The target is a peroxiredoxin family protein from Psychromonas.

Target sequence: MMIKYINADHLQDLMEAKKTCILNIVAAWCTDCTEQAKNVHSFAHSFTEKGISVFQINVQDEKNLFISPLHQQLTCLFGGHGFPRTILIKQGKIVDADNIEVISKKQLAQLADKFKKQLNLD

Starting minibinder sequence: QRERERAERERFARWARRRLERLAEEAQPDPVSPEQFRFLYRLYKVSGSPRLAELIREIARKHGIDAEEQ

Here is the predicted structure of the unmutated complex.
């Protein structure tokens, strides 16, 4: 399953619905995000097989310019500047948001193992 | 443009207030992780509601967290 892009309203809905999911905050201008994209679909696939959705949200089309105040406020809510930022949400609560610039296949595999332990999977 | 952006910020502030109130009613891990507390504190700040300040202080006291580190 491909990573689904969501907008800021959808993200608020997911949190209100107490969803368990992984959120990847990216910026369209960010070269680290472009590099991560080469590896992120296999990361997402391992969670989708376990019923955990992986969502991605683009917050800036141009460097340092948020798409809207809502995108800016959501970015700040999850820890601020630093893309890509990969976040574990459990039942609508942030469990782990300090994963910045996890880009390579190896780094993403290590992050997947960490999140699966935090979700009591495996 | 400006009026629409102001309305969006106010809507988000109301959302943050309701979200913080809901999370406060739910069972929290004991102790609350630093990541979860930072998130709750940011919700409080976005909410713009001074009456929720005591709620945040109580959570910090209960879990031994220095709220000034936010």
């Amino acid at each position: 399953m491909m990573i689904k892009y969501i907008n800021a309203d959808h993200l608020q809905d997911l949190m209100e619905a107490k969803k368990t999911c992984i959120l990847n905050i990216v910026a369209a201008w960010c070269t680290d995000c472009t590099e991560q994209a080469k590896n992120v679909h296999s990361f997402a696939h391992s969670f989708t097989e376990k019923g955990i959705s992986v969502f991605q949200i683009n917050v800036q089309d141009e460097k340092n310019l948020f798409i809207s105040p809502l995108h800016q406020q959501l970015t700040c809510l999850f820890g601020g500047h630093g893309f890509p930022r990969t976040i574990l949400i459990k039942q609508g609560k942030i469990v782990d948001a300090d994963n910045i610039e996890v880009i390579s296949k190896k780094q993403l595999a290590q992050l997947a193992d960490k999140f699966k332990k935090q979700l009591n999977l495996d | 443009q400006r009026e629409r952006e102001r309305a969006e910020r106010e809507r988000f502030a109301r959302w943050a207030r309701r979200r913080l109130e809901r999370l406060a009613e739910e069972a929290q891990p004991d102790p609350v992780s630093p990541e979860q507390f930072r998130f709750l504190y940011r919700l409080y700040k976005v909410s713009g509601s001074p009456r929720l300040a005591e709620l945040i202080r109580e959570i910090a006291r209960k879990h031994g967290i220095d709220a000034e580190e936010q």

Every structure and binding outcome here comes from computation, and none has been measured.

Q: The binder's R9, in helix 1, rests against target P69 and Q73. Is R9->L predicted to undermine what the starting design does well?

A: No, it builds on it, and the variant becomes the incumbent, the best design so far. L9 touches the same residues, but a nonpolar side chain probably suits the proline ring better than a charged one.

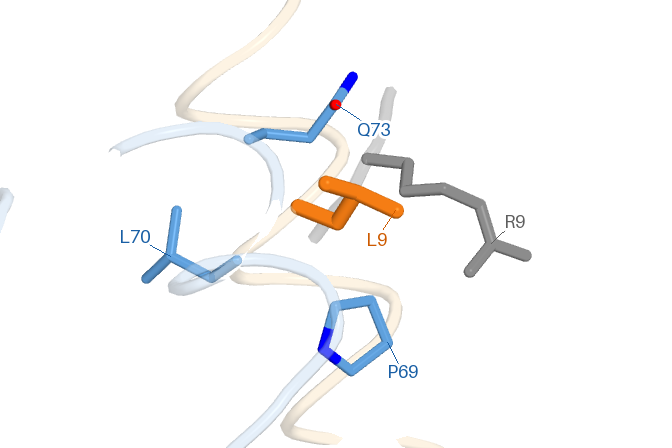
R9->L beside target P69, L70 and Q73, with the old side chain gray, the new one orange and target residues blue. The close-ups each come from a single predicted structure, whose polar contacts are dashed; the text follows the consensus of the predictions, so the two can differ.

Q: R22 in helix 1 forms a salt bridge with target E16, while H63 in helix 3 has no lasting target contact. What does R22->E + H63->N do to predicted engagement?

A: It strengthens it, and both swaps are kept. E22 pairs with target K18 instead. Binder R11 gains salt bridges to target D13 and E16, while binder W15 and R19 lose their polar links to E16. The rearranged charge pairs may explain the gain, though neither swap is tested alone.

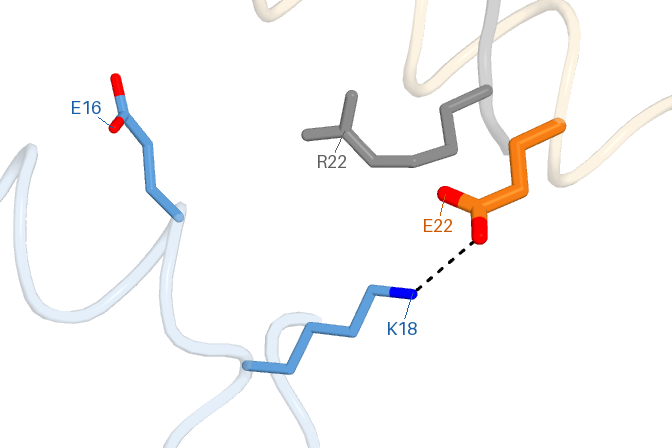
R22->E with target E16 and K18.

Q: In helix 2, R42 lies against target L77 and G79, and V46 against C76 and L77. Is R42->Y + V46->S likely to hurt the interaction?

A: No, it probably stays about the same, and the incumbent stands. Y42 hydrogen-bonds to target Q73 and covers C76 and L77, while S46 only grazes Q73. The ring may make up for the lost valine contacts.

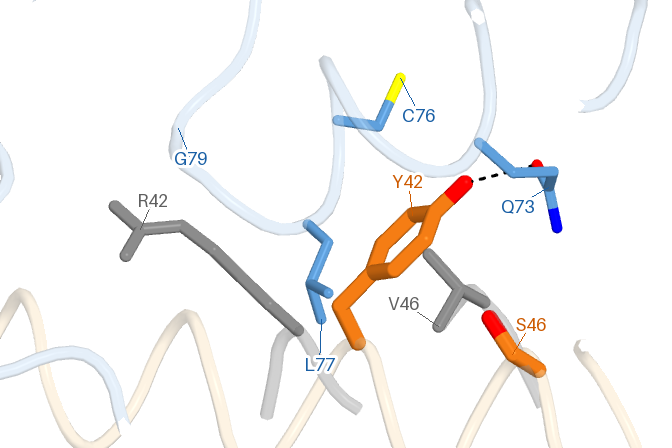
R42->Y + V46->S with target Q73, C76, L77 and G79.

Q: R19 in helix 1 lies against target K18 and hydrogen-bonds to the Q91 backbone. In helix 2, F39 touches target L77, K93 and I94, and R42 and V46 flank L77. Does R19->H + F39->E + R42->Y + V46->Y reduce predicted affinity?

A: Yes, sharply, and the variant is dropped. It has no reliable placement on the target. A carboxylate beside nonpolar L77 and I94 is a plausible cause, as is crowding by the tyrosines.

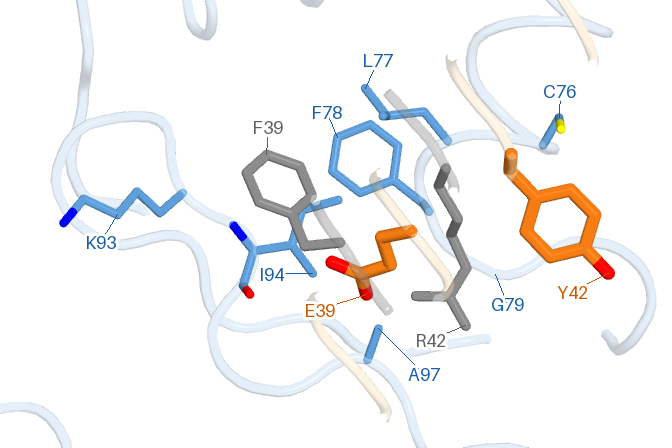
F39->E + R42->Y, overlaid on the incumbent's pose, near target C76, L77, K93 and I94.

Q: In helix 1, L9 touches target P69 and Q73, while R11 touches Q12 and forms salt bridges with D13 and E16. Is L9->R + R11->K expected to undermine the incumbent?

A: Yes, severely, so neither swap is kept. The bound arrangement becomes uncertain. Reverting position 9 presumably gives back the earlier gain, and lysine may span the acidic residues less well than arginine's broad guanidinium group.

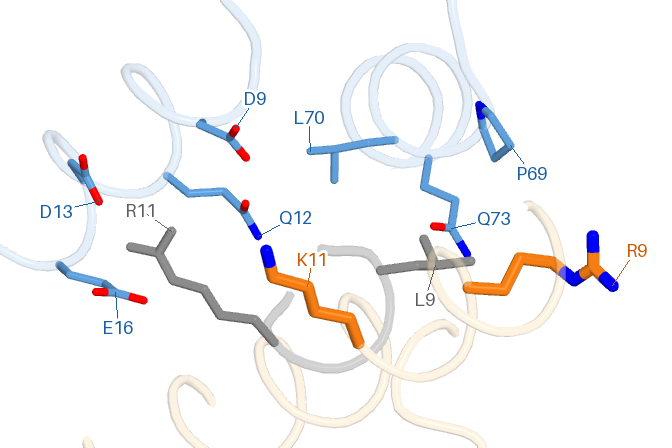
L9->R + R11->K near target Q12, D13, E16, P69 and Q73.

Q: E5, near the start of helix 1, leans on target P69. What is the predicted consequence of E5->R?

A: Probably no change in engagement, so E5 stays. R5 makes the same contact, suggesting that the sign of the charge matters little here.

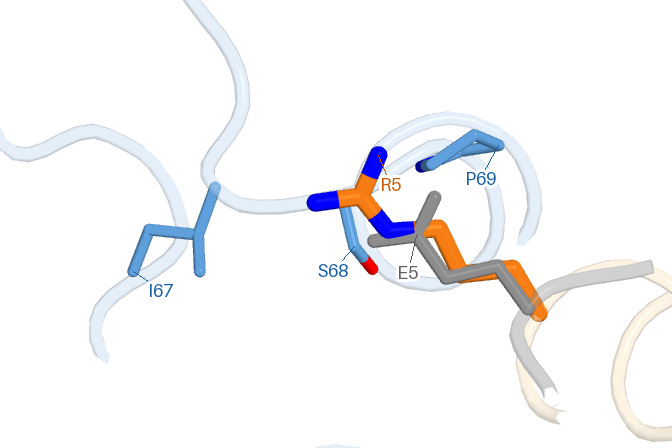
E5->R beside target I67, S68 and P69.

Q: E8 in helix 1 touches target L70 and sits near the similarly charged D9. R42 in helix 2 touches target L77 and G79. Is E8->R + R42->N likely to hurt the interaction?

A: No, it should help, and this is the new incumbent. R8 forms a salt bridge with target D9, turning a likely repulsion into attraction. N42 still touches target L77 and now hydrogen-bonds to its backbone. Binder E5 and L9 also gain contact with target L70. Either swap could account for the improvement.

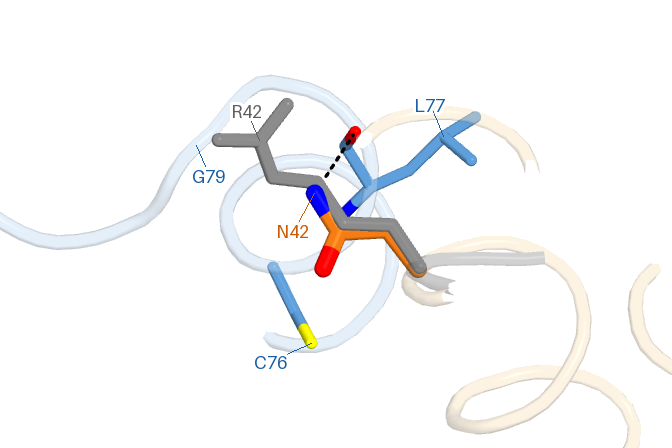
R42->N with target C76, L77 and G79.

Q: Along helix 1, E5 touches target P69 and hydrogen-bonds to S68 and the L70 backbone. R8 pairs with target D9, R19 reaches K18 and Q91, and E22 pairs with K18. Does E5->N + R8->N + R19->E + E22->W lower predicted affinity?

A: Yes, it lowers it, and the incumbent holds. N5 loses the hydrogen bonds, and N8 only brushes target D9, Q12 and L70. E19 takes over the salt bridge to target K18, with W22 lying against that lysine. Weaker polar anchoring early in the helix may be responsible.

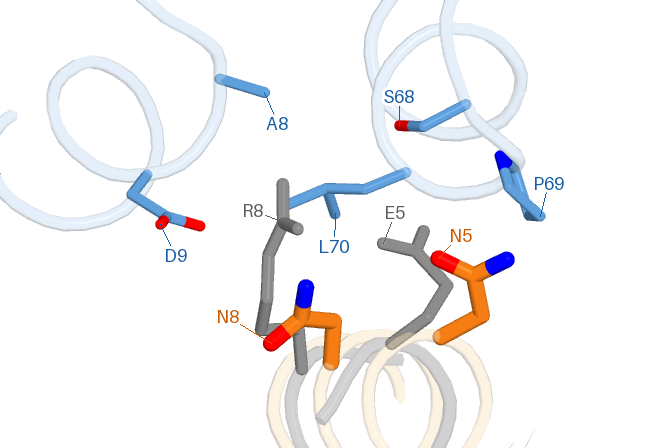
R8->N + E5->N near target D9, S68, P69 and L70.

Q: In helix 1, R8 pairs with target D9, L9 touches P69 and L70, and F12 nestles among Q12, L70, Q73, L74 and L77. L43 in helix 2 also meets target L77. Is R8->G + L9->F + F12->Q + L43->M predicted to undermine the incumbent?

A: Yes, heavily, and it is discarded. No dependable complex emerges. Polar glutamine probably serves the leucine-rich patch poorly, and glycine both removes a salt bridge and tends to loosen helices, but the blame cannot be apportioned.

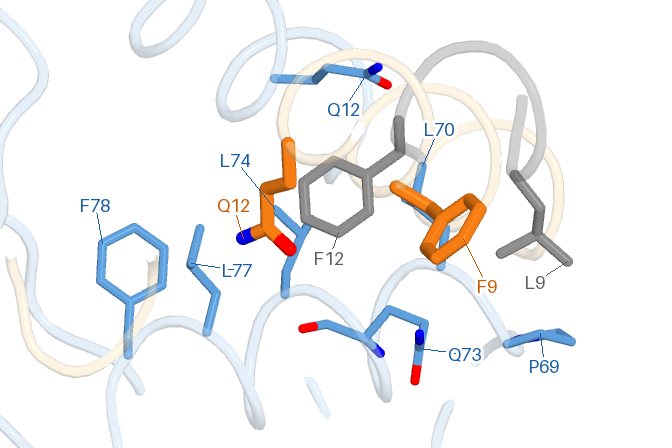
F12->Q + L9->F, overlaid on the incumbent's pose, near target P69, L70, L74 and L77.

Q: F39 in helix 2 touches target L77, K93 and I94. R17, E35 and E54, in helices 1, 2 and 3 respectively, make no consistent target contact. What does R17->E + E35->Q + F39->V + E54->P do to predicted engagement?

A: It strengthens it, and all four swaps carry forward. V39 touches only target I94, Q35 skims V95 through D98, and E17 and P54 stay clear. Binder R19 loses its bond to target Q91. These contacts do not readily explain the gain, though removing an acid near target D96 and D98 might help.

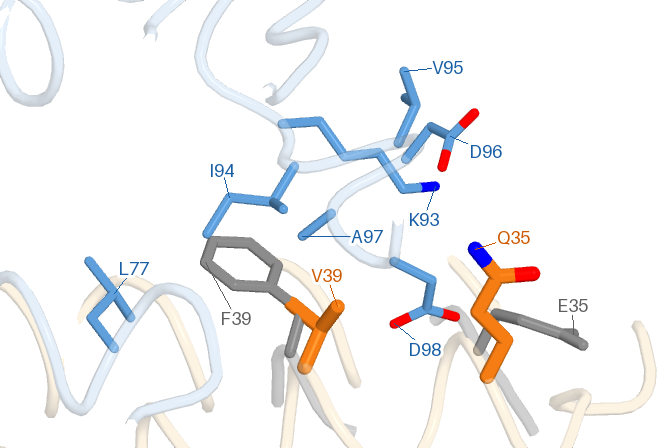
F39->V + E35->Q near target L77, I94, D96 and D98.

Q: E5 in helix 1 still rests on target P69. Is E5->D likely to hurt the interaction?

A: No, the prediction is about level, and E5 remains. The shorter aspartate hardly reaches P69, so that contact seems to contribute little.

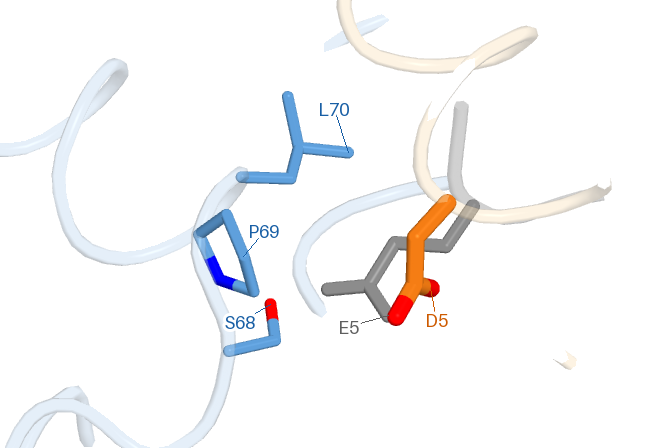
E5->D beside target S68, P69 and L70.

Q: In helix 1, R19 hydrogen-bonds to the target's G92 backbone and sits near positively charged K18, while E21 makes no regular contact. Does R19->E + E21->L reduce predicted affinity?

A: No, it leaves it roughly as is, and the incumbent stays. E19 forms salt bridges with target K18 and K93, and L21 stays off the target. Better charge matching may merely offset the lost backbone bond.

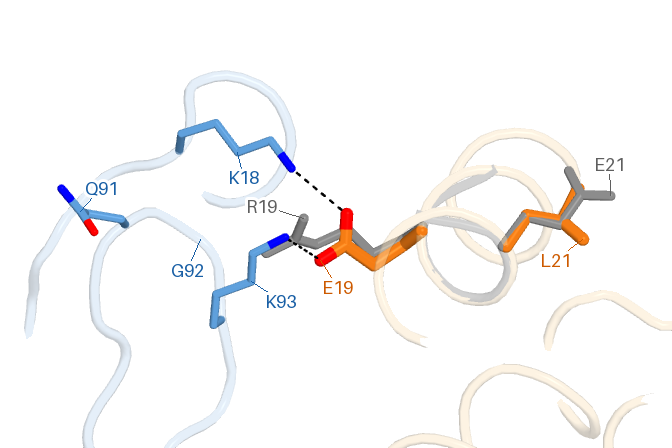
R19->E + E21->L with target K18, Q91, G92 and K93.

Q: With R19 still near target K18 and bonded to the G92 backbone, is R19->Y expected to undermine the incumbent?

A: Yes, it undermines it, so R19 is retained. Y19 lies against target K93 and hydrogen-bonds to the I94 backbone. New polar links appear elsewhere, but binder L23, R38 and K45 lose their contacts with target K93, D98 and C76, respectively. The rigid ring may shift how the binder sits.

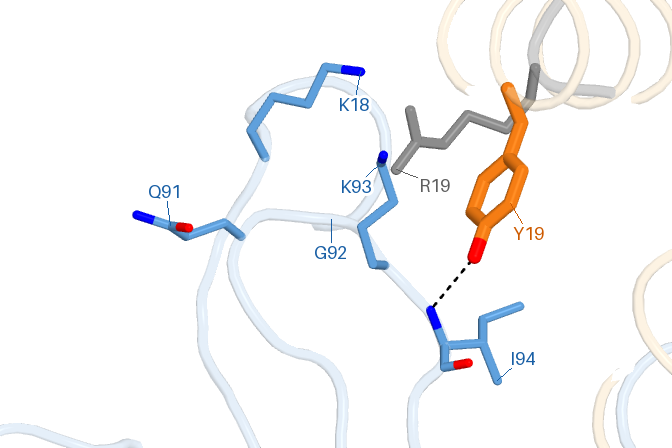
R19->Y with target K18, G92, K93 and I94.

Q: R11 in helix 1 forms salt bridges with target D13 and E16, and R38 in helix 2 with D98. What is the predicted consequence of R11->V + R38->K?

A: Much weaker engagement, and both swaps are rejected. The binder's position can no longer be predicted with confidence. Valine cannot pair with acids, and lysine may imperfectly replace R38. Both variants lacking R11 fare very badly, which points to that arginine without isolating it.

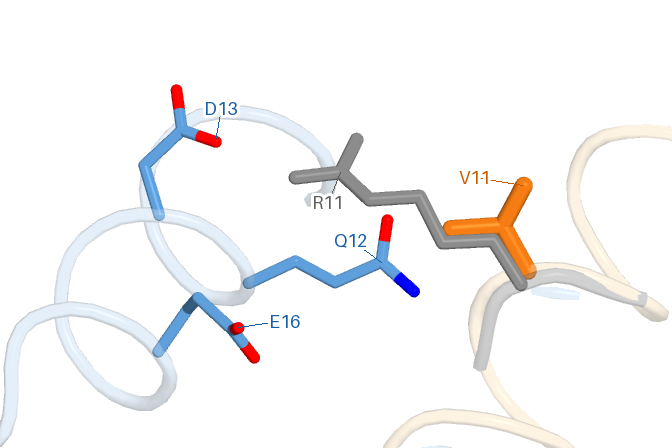
R11->V near target Q12, D13 and E16.

Q: In helix 1, R4 has no persistent target contact and E5 touches target P69. Is R4->S + E5->D likely to hurt the interaction?

A: No, it probably stays much the same, leaving the incumbent in place. Neither new residue holds a target contact, again suggesting that this tip of the helix is peripheral.

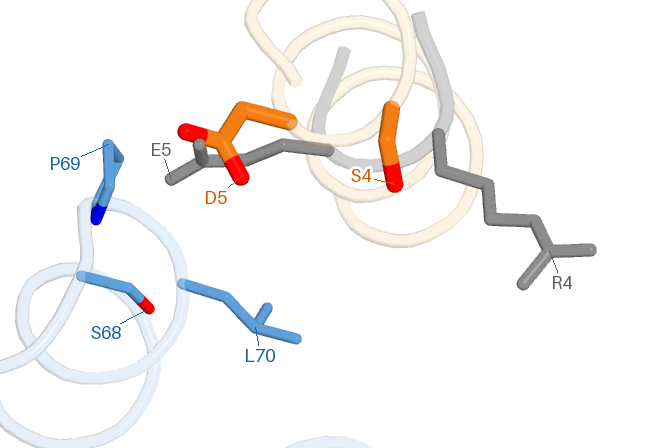
R4->S + E5->D near target S68, P69 and L70.

Q: V46 in helix 2 sits against target Q73, C76 and L77. Does V46->M reduce predicted affinity?

A: Yes, it reduces it, and V46 stays. M46 touches the same residues, but binder F12 loses target Q12 and binder K45 loses target C76. Despite new salt bridges to target K93, the longer side chain may disturb a close fit.

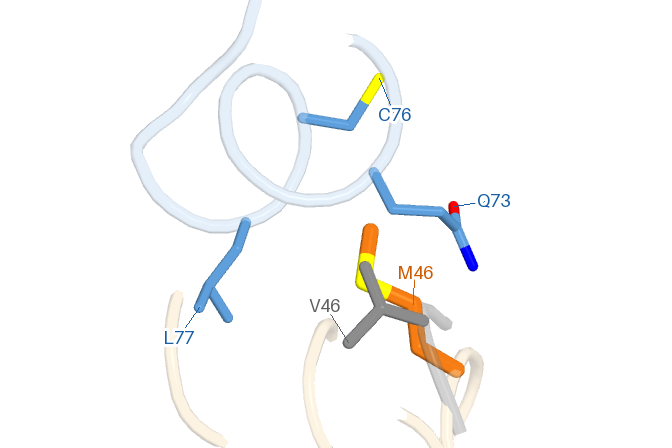
V46->M with target Q73, C76 and L77.

Q: F12 in helix 1 sits among target Q12, L70, Q73, L74 and L77, and R38 in helix 2 pairs with D98. Is F12->H + R38->H predicted to undermine the incumbent?

A: Yes, drastically, and the pair is set aside. No trustworthy binding arrangement is found. Histidine is more polar than phenylalanine and usually uncharged, so it probably suits neither the leucines nor the aspartate.

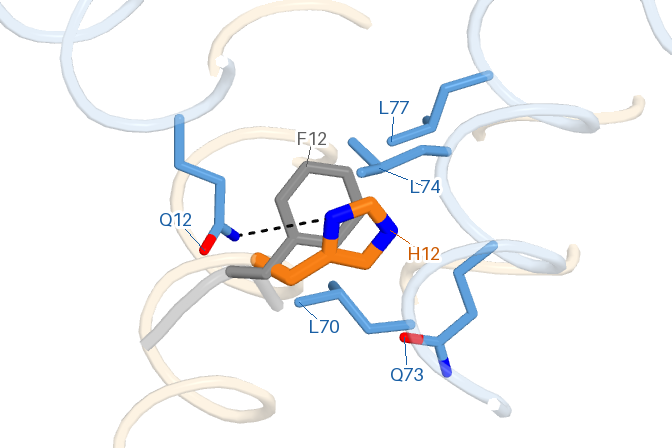
F12->H near target Q12, L70, Q73, L74 and L77.

Q: In helix 2, V39 touches target I94, and V46 touches Q73, C76 and L77. What does V39->W + V46->T do to predicted engagement?

A: It weakens it greatly, so both valines stay. W39 reaches target I94 and A97, T46 makes only glancing contact with Q73 and L77, and binder K45 loses target C76. Serine at 46 was tolerated alongside Y42, which casts suspicion on tryptophan's bulk, although T46 has no such ring to compensate.

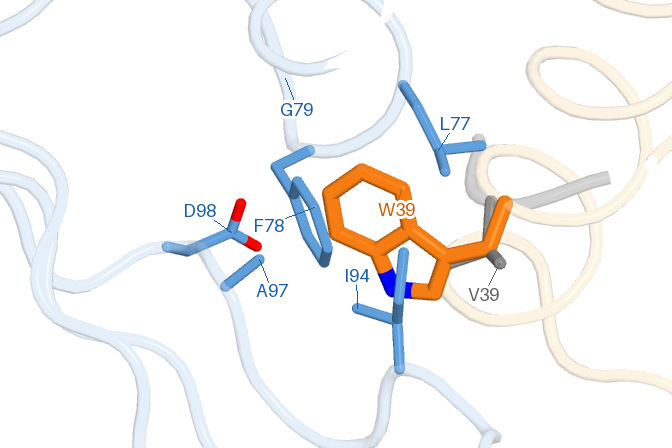
V39->W near target L77, I94, A97 and D98.

Q: N42 in helix 2 touches target L77 and hydrogen-bonds to its backbone. Is N42->Y likely to hurt the interaction?

A: Yes, it likely does, and N42 is kept. Y42 covers target C76 and L77 and bonds to the Q73 backbone instead, while binder F12 loses target Q12 and binder L23 loses target K93. Tyrosine was neutral earlier, but that was against arginine and together with V46->S. Compact asparagine seems to fit the L77 backbone better.

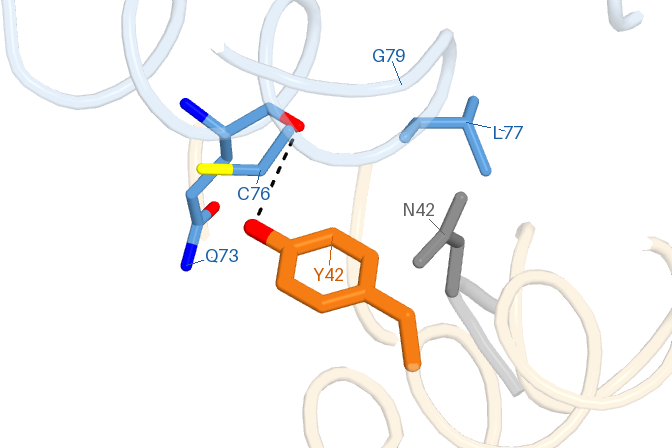
N42->Y with target Q73, C76, L77 and G79.

The best design overall is the one made by R17->E + E35->Q + F39->V + E54->P, which also inherits R9->L, R22->E + H63->N and E8->R + R42->N. It is predicted to bind far better than the start, with a confidently modelled interface.

Final sequence: QRERERARLERFARWAERRLEELAEEAQPDPVSPQQFRVLYNLYKVSGSPRLAPLIREIARKNGIDAEEQ

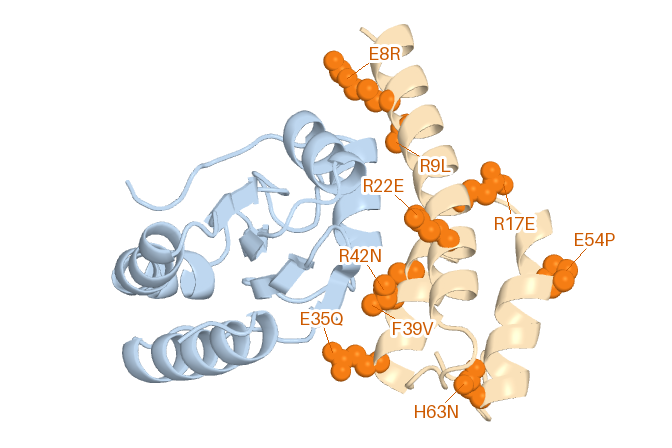
The final complex, with the target pale blue, the binder pale orange and side chains that differ from the start as orange spheres.

The predictions favor a binder that covers the target's nonpolar surface from P69 to L77. Leucine at binder position 9 meets P69 and L70, and phenylalanine at 12 meets L70, L74 and L77. Binder W15, never swapped, and L43 also cover target L77. In helix 2, modest side chains are favored: valine at 39 against target I94, asparagine at 42 for the L77 backbone, and valine at 46 against Q73, C76 and L77.

Around that core, the predictions favor complementary charges: arginine at binder position 8 for target D9, at 11 for D13 and E16, and at 38 for D98, with glutamate at 22 for K18. Each of these was changed only alongside other swaps, so its individual worth is inferred. Binder position 5 is permissive, and 19 appears to accept either charge.

The clearest swaps to avoid, each predicted to weaken binding on its own, are tyrosine at 19 or 42 and methionine at 46. Combined swaps also argue against polar residues at 12, glutamate or tryptophan at 39, and replacing the arginines at 8, 11 and 38.